Substitutions in an antibody Fv against V-type ATP synthase subunit F

Target, V-type ATP synthase subunit F from an Actinomycetes bacterium: MSDIYAIGDKNSILPFEAIGAKTIEATNDAEALNALKQVQDNKNVLLFITENLKAGIQDLLDNNPELIYLYIPPIRGATGDGAKQMNEIIQKAMGVKVV

Starting Fv, heavy (HC) and light (LC) variable domains: VH: QVQLKESGPGLVAPSQSLSITCTVSGFSLSAALVHWVRQPPGKGLEWLGMMDPLDITSYNSALKSRLSISKDNSKSQVFLKMNSLQTDDTAMYYCASRNIFYPGRMDYWGQGTSVTVSS VL: DIVMTQSPSSLAMSVGQKVTMNCKSSQSLLRSSSGNKLLAWYQQKPGQSPKLLIYFASNRASGVPDRFIGSGSGTDFTLTISSVEAEDLADYFCQQQYNKRYTFGGGTKVEIK

Backbone model:
Amino acid sequence: MSDIYAIGDKNSILPFEAIGAKTIEATNDAEALNALKQVQDNKNVLLFITENLKAGIQDLLDNNPELIYLYIPPIRGATGDGAKQMNEIIQKAMGVKVV
Amino acid sequence: QVQLKESGPGLVAPSQSLSITCTVSGFSLSAALVHWVRQPPGKGLEWLGMMDPLDITSYNSALKSRLSISKDNSKSQVFLKMNSLQTDDTAMYYCASRNIFYPGRMDYWGQGTSVTVSS
Amino acid sequence: DIVMTQSPSSLAMSVGQKVTMNCKSSQSLLRSSSGNKLLAWYQQKPGQSPKLLIYFASNRASGVPDRFIGSGSGTDFTLTISSVEAEDLADYFCQQQYNKRYTFGGGTKVEIK
Repeated sequence: MSDIYAIGDKNSILPFEAIGAKTIEATNDAEALNALKQVQDNKNVLLFITENLKAGIQDLLDNNPELIYLYIPPIRGATGDGAKQMNEIIQKAMGVKVV
Repeated sequence: QVQLKESGPGLVAPSQSLSITCTVSGFSLSAALVHWVRQPPGKGLEWLGMMDPLDITSYNSALKSRLSISKDNSKSQVFLKMNSLQTDDTAMYYCASRNIFYPGRMDYWGQGTSVTVSS
Repeated sequence: DIVMTQSPSSLAMSVGQKVTMNCKSSQSLLRSSSGNKLLAWYQQKPGQSPKLLIYFASNRASGVPDRFIGSGSGTDFTLTISSVEAEDLADYFCQQQYNKRYTFGGGTKVEIK
């Protein structure tokens, strides 16, 4: 079973705790890099990363194919409906591995 | 302001090992992608290897068995070691870096250190 | 490994002339996830360290004069100096940044008559 991490703003990543994911808050490029440093030593890691962080870390991810990841949209403003929709996306992703 | 400075032995005997230190200032090594590049006299640039902020290394495939790169973040230093030197390893050795968040740009180069392999 | 081939190996031009040099890669340098063409150009003047001129095939680095023009896509790339100046006497190198092996081309020496 892969370890699951969610990296992004607090509102977007918090729902992932319901599926047993570890959450790492990151809202800028430096924090995103630090989050990747925290998880890189773990075996069989699946990362959910909020897509606003893509610009800062995409080249690093492209050059490190052992890091398995999926970009997720951040939840804007409201946490109720967005969190529920994100949970549904998580359930679908857990059944199908996406590269 | 960013500076990189290579420090090496100058002259090395054949079959010995080379150790070069790149000291980085004005730039956080923890977010740096650091490359080693050499240039034999009168010849072009040859990429040797790199270390990224995740401490992942990559090496020139023809030289891989003889190279290692390591770093010490607390001293802002990156190290190149090359084993089994021969006379055709005589070159100017450079370190170069970029900030991971500014992709495509290997912006900062040291002035280089000359290494001569001779008996 | 990605092989980088530069041409010509050398050329000599008078001040004010257009200089064109080519760089060919053994595979595409287009990063589909970003749309970026992962090719850089460097200038190395005699006795100096290399200096970045162009990144992502066509973007000038800070402080690089407008006369330096990078172009191309896929596997075929060109550096053009629209009107060469005496200070442009240098070796010019392309570099692929597509994989973790960052290989350089063989270089083009530009001499000013």

The site was a largely helical surface of the target, with Leu33, Leu36 and Leu60 bordered by polar residues such as Lys37, Gln40, Asp62, Asn63 and Asn64. At the start, CDR-H2 and CDR-H3 covered the leucines, CDR-H1 reached Lys37, and the light chain met Asp62 to Asn64. Antibody residues are marked HC or LC and numbered sequentially along each chain; unmarked residues are the target's. All structures and binding effects were computed, and none was measured.

Trial 1. With HC Leu54 to Tyr, LC Arg31 to Tyr and LC Lys100 to Tyr, the Fv was predicted to bind far worse, and the starting design was retained. HC Leu54, in CDR-H2, had nestled among Leu36, Lys37, Gln40 and Leu60. LC Arg31 in CDR-L1 had formed a salt bridge with Asp62, and LC Lys100 in CDR-L3 had hydrogen-bonded to Asn64 and the backbone of Asn63. The variant could not be placed reliably on the target. Crowding around the leucine site and loss of the positive charges were both plausible causes.

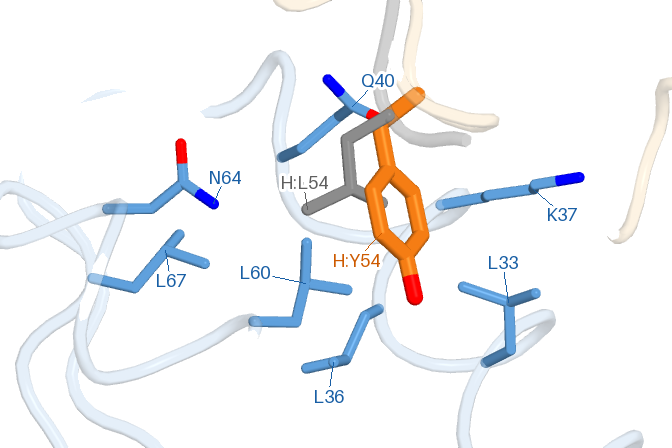
HC Leu54 to Tyr, overlaid on the earlier pose near Leu36, Lys37, Gln40 and Leu60, with the old side chain gray, the new one orange and target residues blue. Only one of the repeated predictions is pictured each time, with dashes for its possible hydrogen bonds; the text counts only contacts that most of the models share.

Trial 2. The next variant carried HC Ala31 to Pro; predicted affinity increased, and it became the best design so far. This CDR-H1 position only grazed Leu33 with either side chain. The difference appeared next door, where HC Ser30 added a hydrogen bond to Lys37 alongside the one from its backbone. Proline restricts backbone rotation, so it may have held the loop in a shape that presented the serine better.

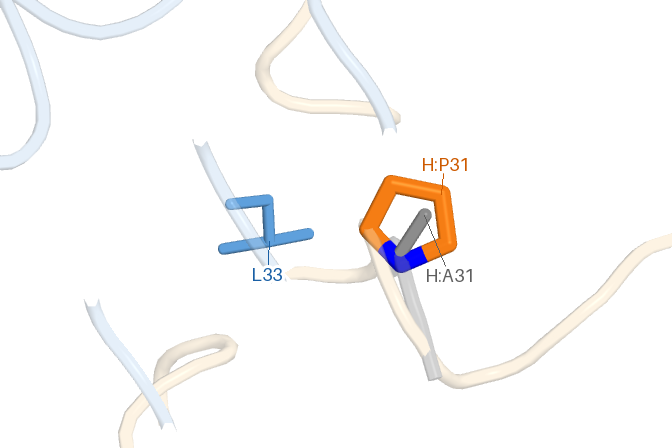
HC Ala31 to Pro, beside target Leu33.

Trial 3. HC Asp55 to Ile had a large predicted consequence for complex formation: a loss, so it was not kept. The aspartate, in CDR-H2, had made no persistent contact with the target, yet the isoleucine variant had no dependable binding pose. The contacts did not explain this. Aspartate often stabilizes tight turns that a beta-branched residue fits poorly, so the loop carrying HC Asp52 and HC Leu54 may have been distorted.

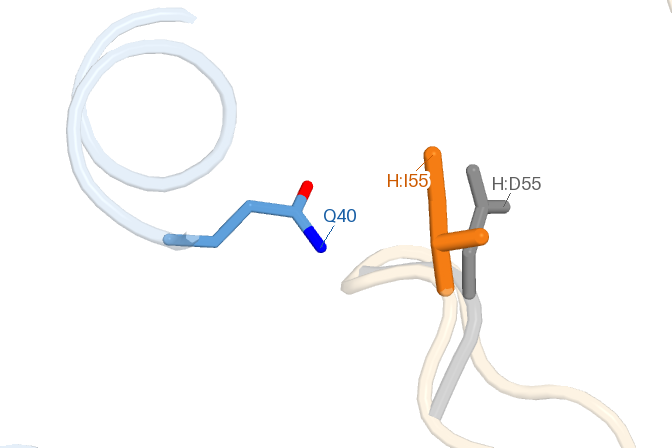
HC Asp55 to Ile, superimposed on the earlier pose near target Gln40.

Trial 4. For HC Ile56 to Thr with LC Ser34 to Gln, modelled binding improved on the best design so far, and both were carried forward. HC Ile56 in CDR-H2 had only brushed Asn64, whereas threonine hydrogen-bonded to it, keeping a branched shape while offering the amide a polar partner. In CDR-L1, LC Ser34 had no lasting contact, and the longer glutamine reached Gln58. Either substitution, or both, could have supplied the gain.

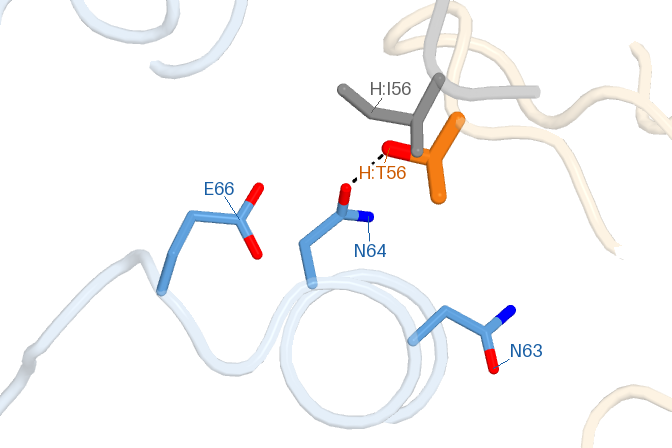
HC Ile56 to Thr, with target Asn63, Asn64 and Glu66.

Trial 5. The model indicated that HC Ser30 to Lys, HC Leu54 to Phe and HC Arg98 to Tyr greatly weakened the interface, and the set was discarded. HC Ser30 had hydrogen-bonded to Lys37, HC Leu54 had filled its niche by Leu36 and Leu60, and HC Arg98 in CDR-H3 had lightly touched Asp59. No trustworthy complex emerged. A lysine facing Lys37 could have been repelled, a phenyl ring could have been too broad, and tyrosine removed a positive charge near an aspartate. These effects could not be separated.

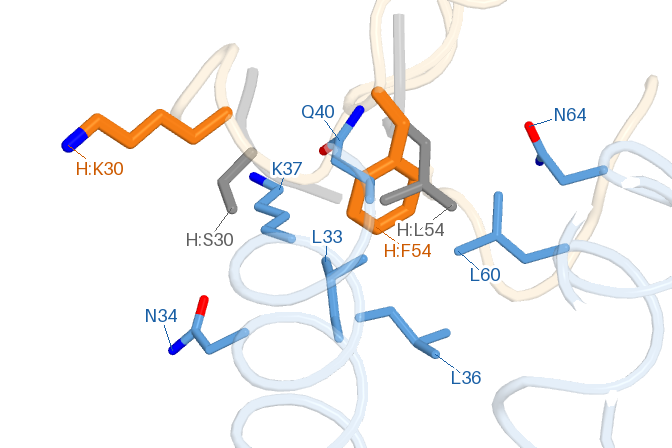
HC Leu54 to Phe and HC Ser30 to Lys, overlaid on the earlier pose near Leu33, Leu36, Lys37 and Leu60.

Trial 6. The HC Pro31 to Met variant was dropped, being predicted to bind worse. Methionine made only the same glancing contact with Leu33. Meanwhile, HC Ser30 lost the hydrogen bond to Lys37 that had arrived with proline, and LC Ser33 lost contact with Gln58. Since both alanine and methionine fell short of proline, this position seemed to matter more for loop shape than for hydrophobic reach.

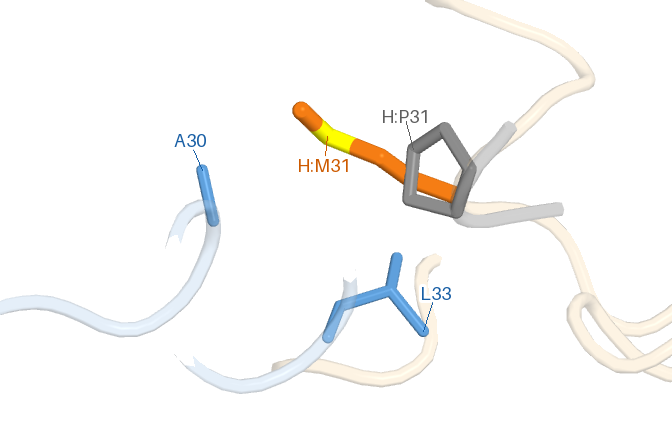
HC Pro31 to Met, beside target Ala30 and Leu33.

Trial 7. Given HC Ser30 to Ala, HC Thr56 to Gly and LC Ser33 to Gly, the Fv was expected to bind much more weakly, so none was adopted. Each substitution removed a hydroxyl from a contacting residue: HC Ser30 had bonded to Lys37, HC Thr56 had bonded to Asn64, and LC Ser33 in CDR-L1 had rested against Gln58. The variant's position on the target was uncertain. Lost polar contacts and the extra flexibility of glycine may both have contributed.

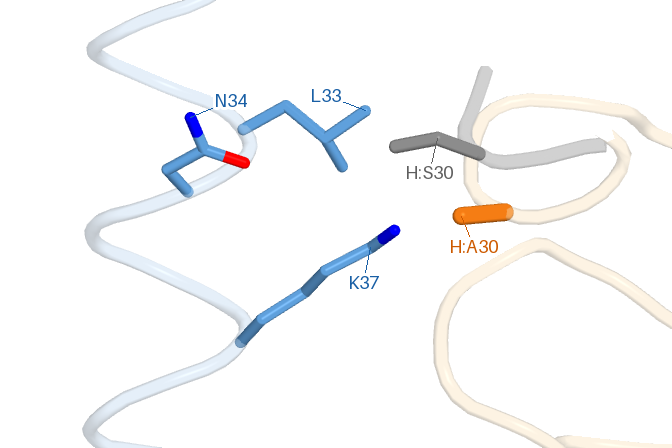
HC Ser30 to Ala, placed on the earlier pose near Leu33, Asn34 and Lys37.

Trial 8. This variant combined HC Asp52 to Tyr and HC Pro53 to Glu; predicted affinity decreased sharply, and the best design so far stood. In CDR-H2, HC Asp52 had lain against Leu60 and hydrogen-bonded to Asn64, while HC Pro53 had touched Leu33 and Leu60. The model found no convincing arrangement for the new pair. Tyrosine put a bulky ring in place of a short acceptor, and glutamate brought charge to a hydrophobic surface while freeing the backbone. Either could have disrupted the fit.

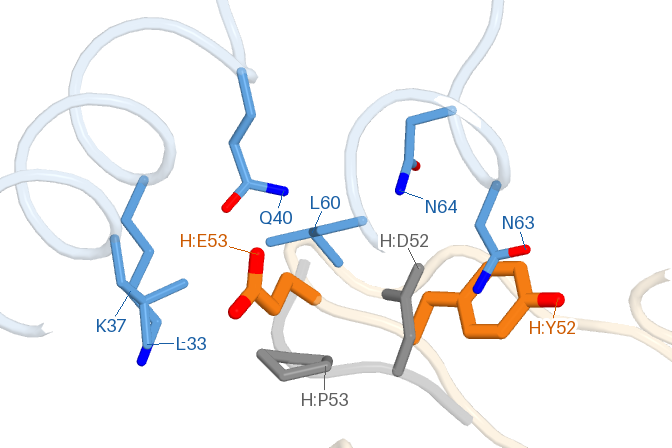
HC Asp52 to Tyr and HC Pro53 to Glu, overlaid on the earlier pose near Leu33, Leu60 and Asn64.

Trial 9. HC Leu54 to Ala, LC Ser33 to His and LC Gln34 to Leu brought a large loss in predicted binding and were set aside. HC Leu54 had spanned Leu36, Lys37, Gln40, Leu60 and Asn64, and both light-chain residues had touched Gln58. No reliable pose remained. Alanine would probably have left the leucine's niche underfilled. Smaller and larger residues had now both fared badly there, suggesting a need for a close fit, although each came with other substitutions.

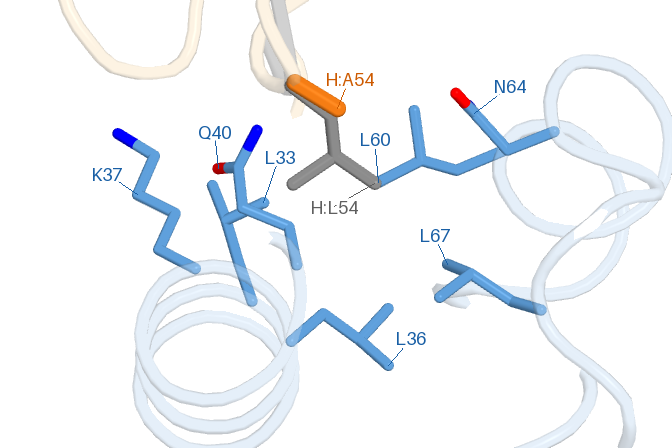
HC Leu54 to Ala, superimposed on the earlier pose near Leu36, Lys37, Gln40 and Leu60.

Trial 10. With HC Asp52 to Leu and HC Phe101 to Ile, computed binding deteriorated severely, and neither was kept. The ring of HC Phe101, in CDR-H3, had covered Asp29, Ala30, Leu33 and Gly56, where the small alanine and glycine likely left room for a flat side chain. The variant did not settle into a credible complex. Isoleucine may have covered that patch poorly, and leucine, though similar in shape to HC Asp52, could not supply its side-chain hydrogen bond to Asn64.

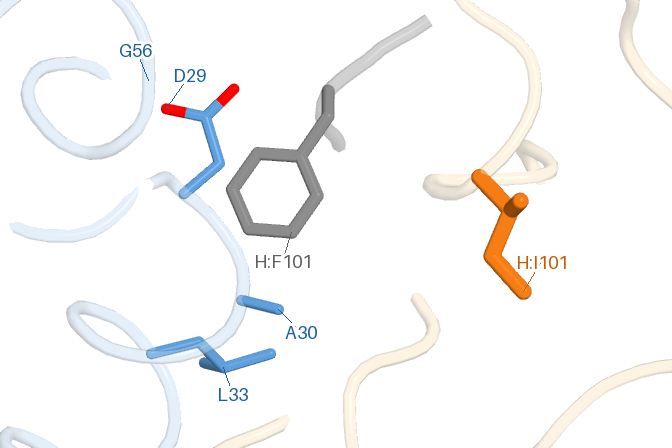
HC Phe101 to Ile, overlaid on the earlier pose near Asp29, Ala30, Leu33 and Gly56.

Trial 11. The model indicated that LC Gln34 to Ile left the strength of the interface about the same, and glutamine stayed. Both side chains lay against Gln58. In this design, the position apparently provided simple surface contact, for which a polar amide and a branched hydrocarbon served about equally.

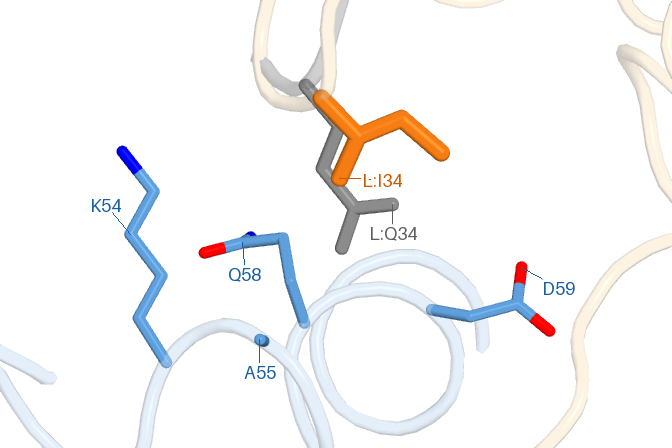
LC Gln34 to Ile, with target Lys54, Ala55, Gln58 and Asp59.

Trial 12. The variant with HC Leu33 to Phe, HC Ile100 to Leu and HC Pro103 to Lys was a keeper, predicted to bind better, and became the best design so far. In CDR-H1, HC Leu33 had just skimmed Asn63, while phenylalanine lay against Asp59, Leu60 and Asn63. In CDR-H3, HC Leu100 preserved the isoleucine's contact with Leu60, and HC position 103 had no steady contact before or after. Elsewhere, LC Gln34 gained a hydrogen bond to Asp62, while HC Ser30 lost its backbone bond to Lys37 and LC Ser33 left Gln58. The ring's wider coverage was a plausible source of the gain, but it was not tested alone.

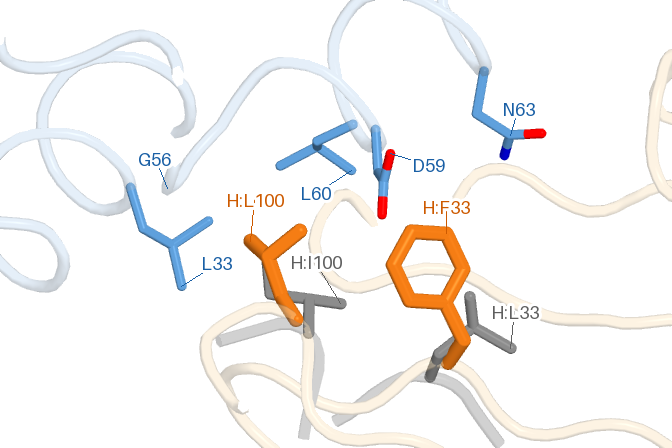
HC Leu33 to Phe and HC Ile100 to Leu, with target Asp59, Leu60 and Asn63.

Trial 13. Given HC Met50 to Thr, LC Arg31 to His and LC Ser33 to Asn, the Fv was expected to bind worse, and the set was rejected. Histidine still touched and hydrogen-bonded to Asp62, but the arginine's salt bridge was gone. LC Ser33 had bonded to Asp62 and, through a backbone hydrogen bond, to Lys54; asparagine bonded to Tyr69 instead. LC Gln34 also lost its bond to Asp62. In CDR-H2, threonine gave up the methionine's faint contact with Asn63, while HC Thr56 gained contact with Asn64. The thinning of the network around Asp62 seemed the likeliest cause.

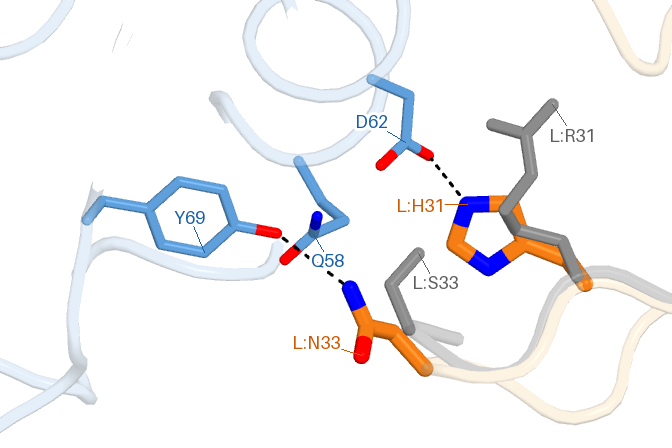
LC Arg31 to His and LC Ser33 to Asn, with target Gln58, Asp62 and Tyr69.

Trial 14. The variant carried HC Met50 to Trp and HC Asp52 to Gly; predicted affinity fell far below that of the best design so far, which was retained. HC Met50 had been at the fringe of Asn63, and HC Asp52 by now hydrogen-bonded to both Asn63 and Asn64 while touching Leu60. The modelled complex became unreliable. Glycine removed the carboxylate, and tryptophan may have crowded the neighboring residues.

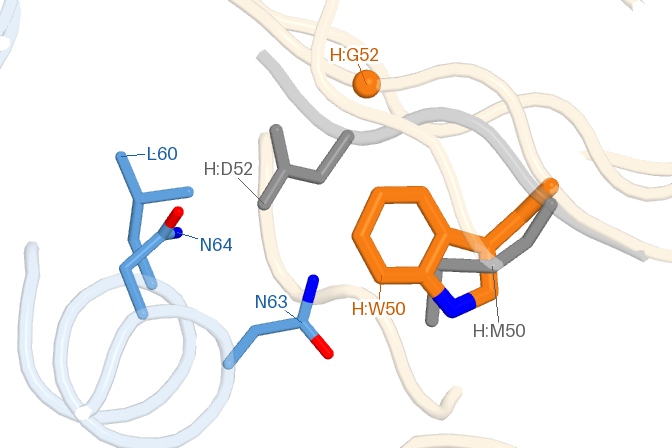
HC Met50 to Trp and HC Asp52 to Gly, placed on the earlier pose near Leu60, Asn63 and Asn64.

Trial 15. HC Phe33 to Asn with HC Asp52 to Ile meant a large predicted loss for complex formation, and the pair was dropped. Both original residues had contacted Leu60 and Asn63, and without them no binding pose was well supported. The substitutions reversed the local chemistry, putting a small amide where a ring had covered the leucine and a hydrocarbon where a carboxylate had met the asparagines. Either mismatch might have been enough.

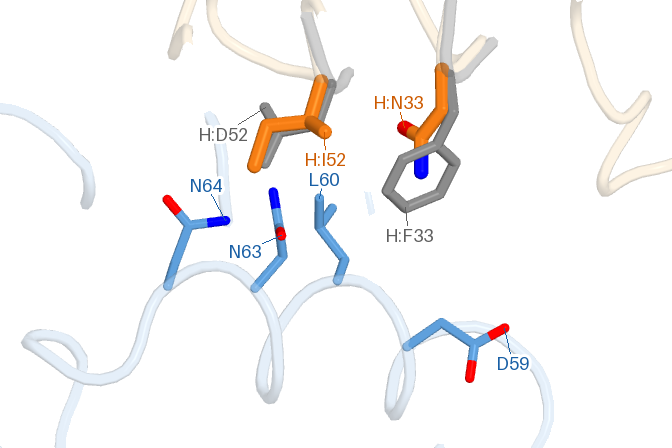
HC Phe33 to Asn and HC Asp52 to Ile, overlaid on the earlier pose near Asp59, Leu60, Asn63 and Asn64.

Trial 16. For HC Met50 to Gln with HC Asp52 to Trp, modelled binding deteriorated greatly, and the best design so far was unchanged. The methionine's slight contact with Asn63 and the aspartate's bonds to Asn63 and Asn64 gave way to an ill-defined complex. Tyrosine, leucine, glycine, isoleucine and tryptophan had all accompanied large predicted losses at HC position 52. That range of sizes suggested that the compact carboxylate mattered, although it was never replaced alone.

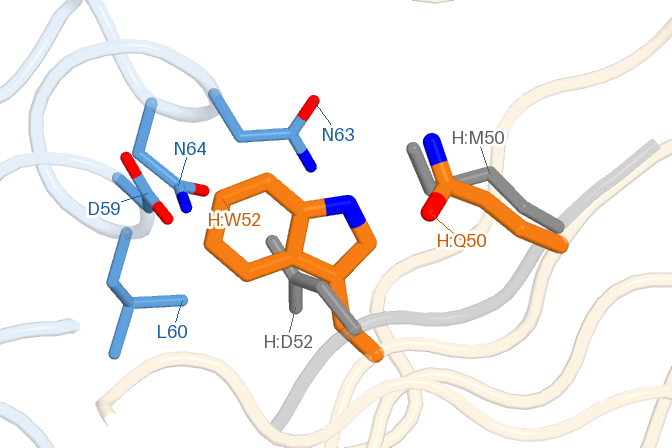
HC Met50 to Gln and HC Asp52 to Trp, superimposed on the earlier pose near Leu60, Asn63 and Asn64.

The best design overall came from trial 12 and carried HC Pro31, Phe33, Thr56, Leu100 and Lys103, together with LC Gln34. It had a confidently modelled interface and was predicted to bind far better than the start.

Final Fv: VH: QVQLKESGPGLVAPSQSLSITCTVSGFSLSPAFVHWVRQPPGKGLEWLGMMDPLDTTSYNSALKSRLSISKDNSKSQVFLKMNSLQTDDTAMYYCASRNLFYKGRMDYWGQGTSVTVSS VL: DIVMTQSPSSLAMSVGQKVTMNCKSSQSLLRSSQGNKLLAWYQQKPGQSPKLLIYFASNRASGVPDRFIGSGSGTDFTLTISSVEAEDLADYFCQQQYNKRYTFGGGTKVEIK

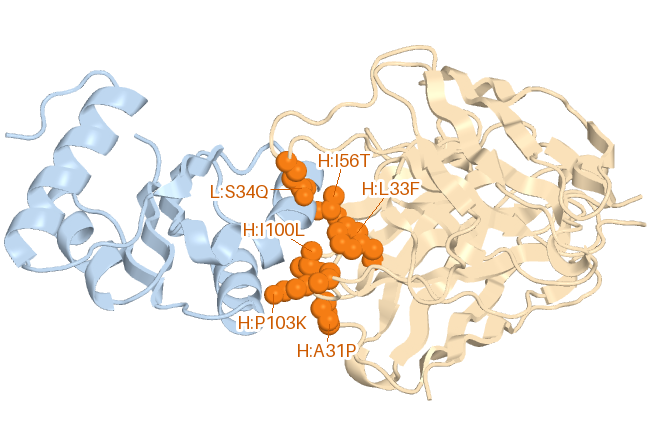
The whole final complex, with the target pale blue, the Fv pale orange and side chains that differ from the start as orange spheres.

The predictions favored close hydrophobic coverage of the target's leucines. HC Pro53 met Leu33 and Leu60, HC Leu54 fitted between Leu36 and Leu60, HC Phe33 and HC Leu100 lay on Leu60, and HC Phe101 covered Leu33 and Gly56. Around that core they favored matched polar partners: HC Asp52 for Asn63 and Asn64, HC Thr56 for Asn64, HC Ser30 for Lys37, and LC Lys100 for the Asn63 backbone. Positive charge suited the acidic edge, with HC Arg98 paired to Asp59 and LC Arg31 to Asp62, supported by hydrogen bonds from LC Ser33 and LC Gln34. Much of this rested on contacts and combined substitutions. Single substitutions supported proline at HC 31 and aspartate at HC 55, probably for loop shape, and showed some tolerance at LC 34. The predictions argued against replacing HC Asp52, resizing HC Leu54, stripping polar partners from Asp62, or assuming that a residue without target contacts was free to change.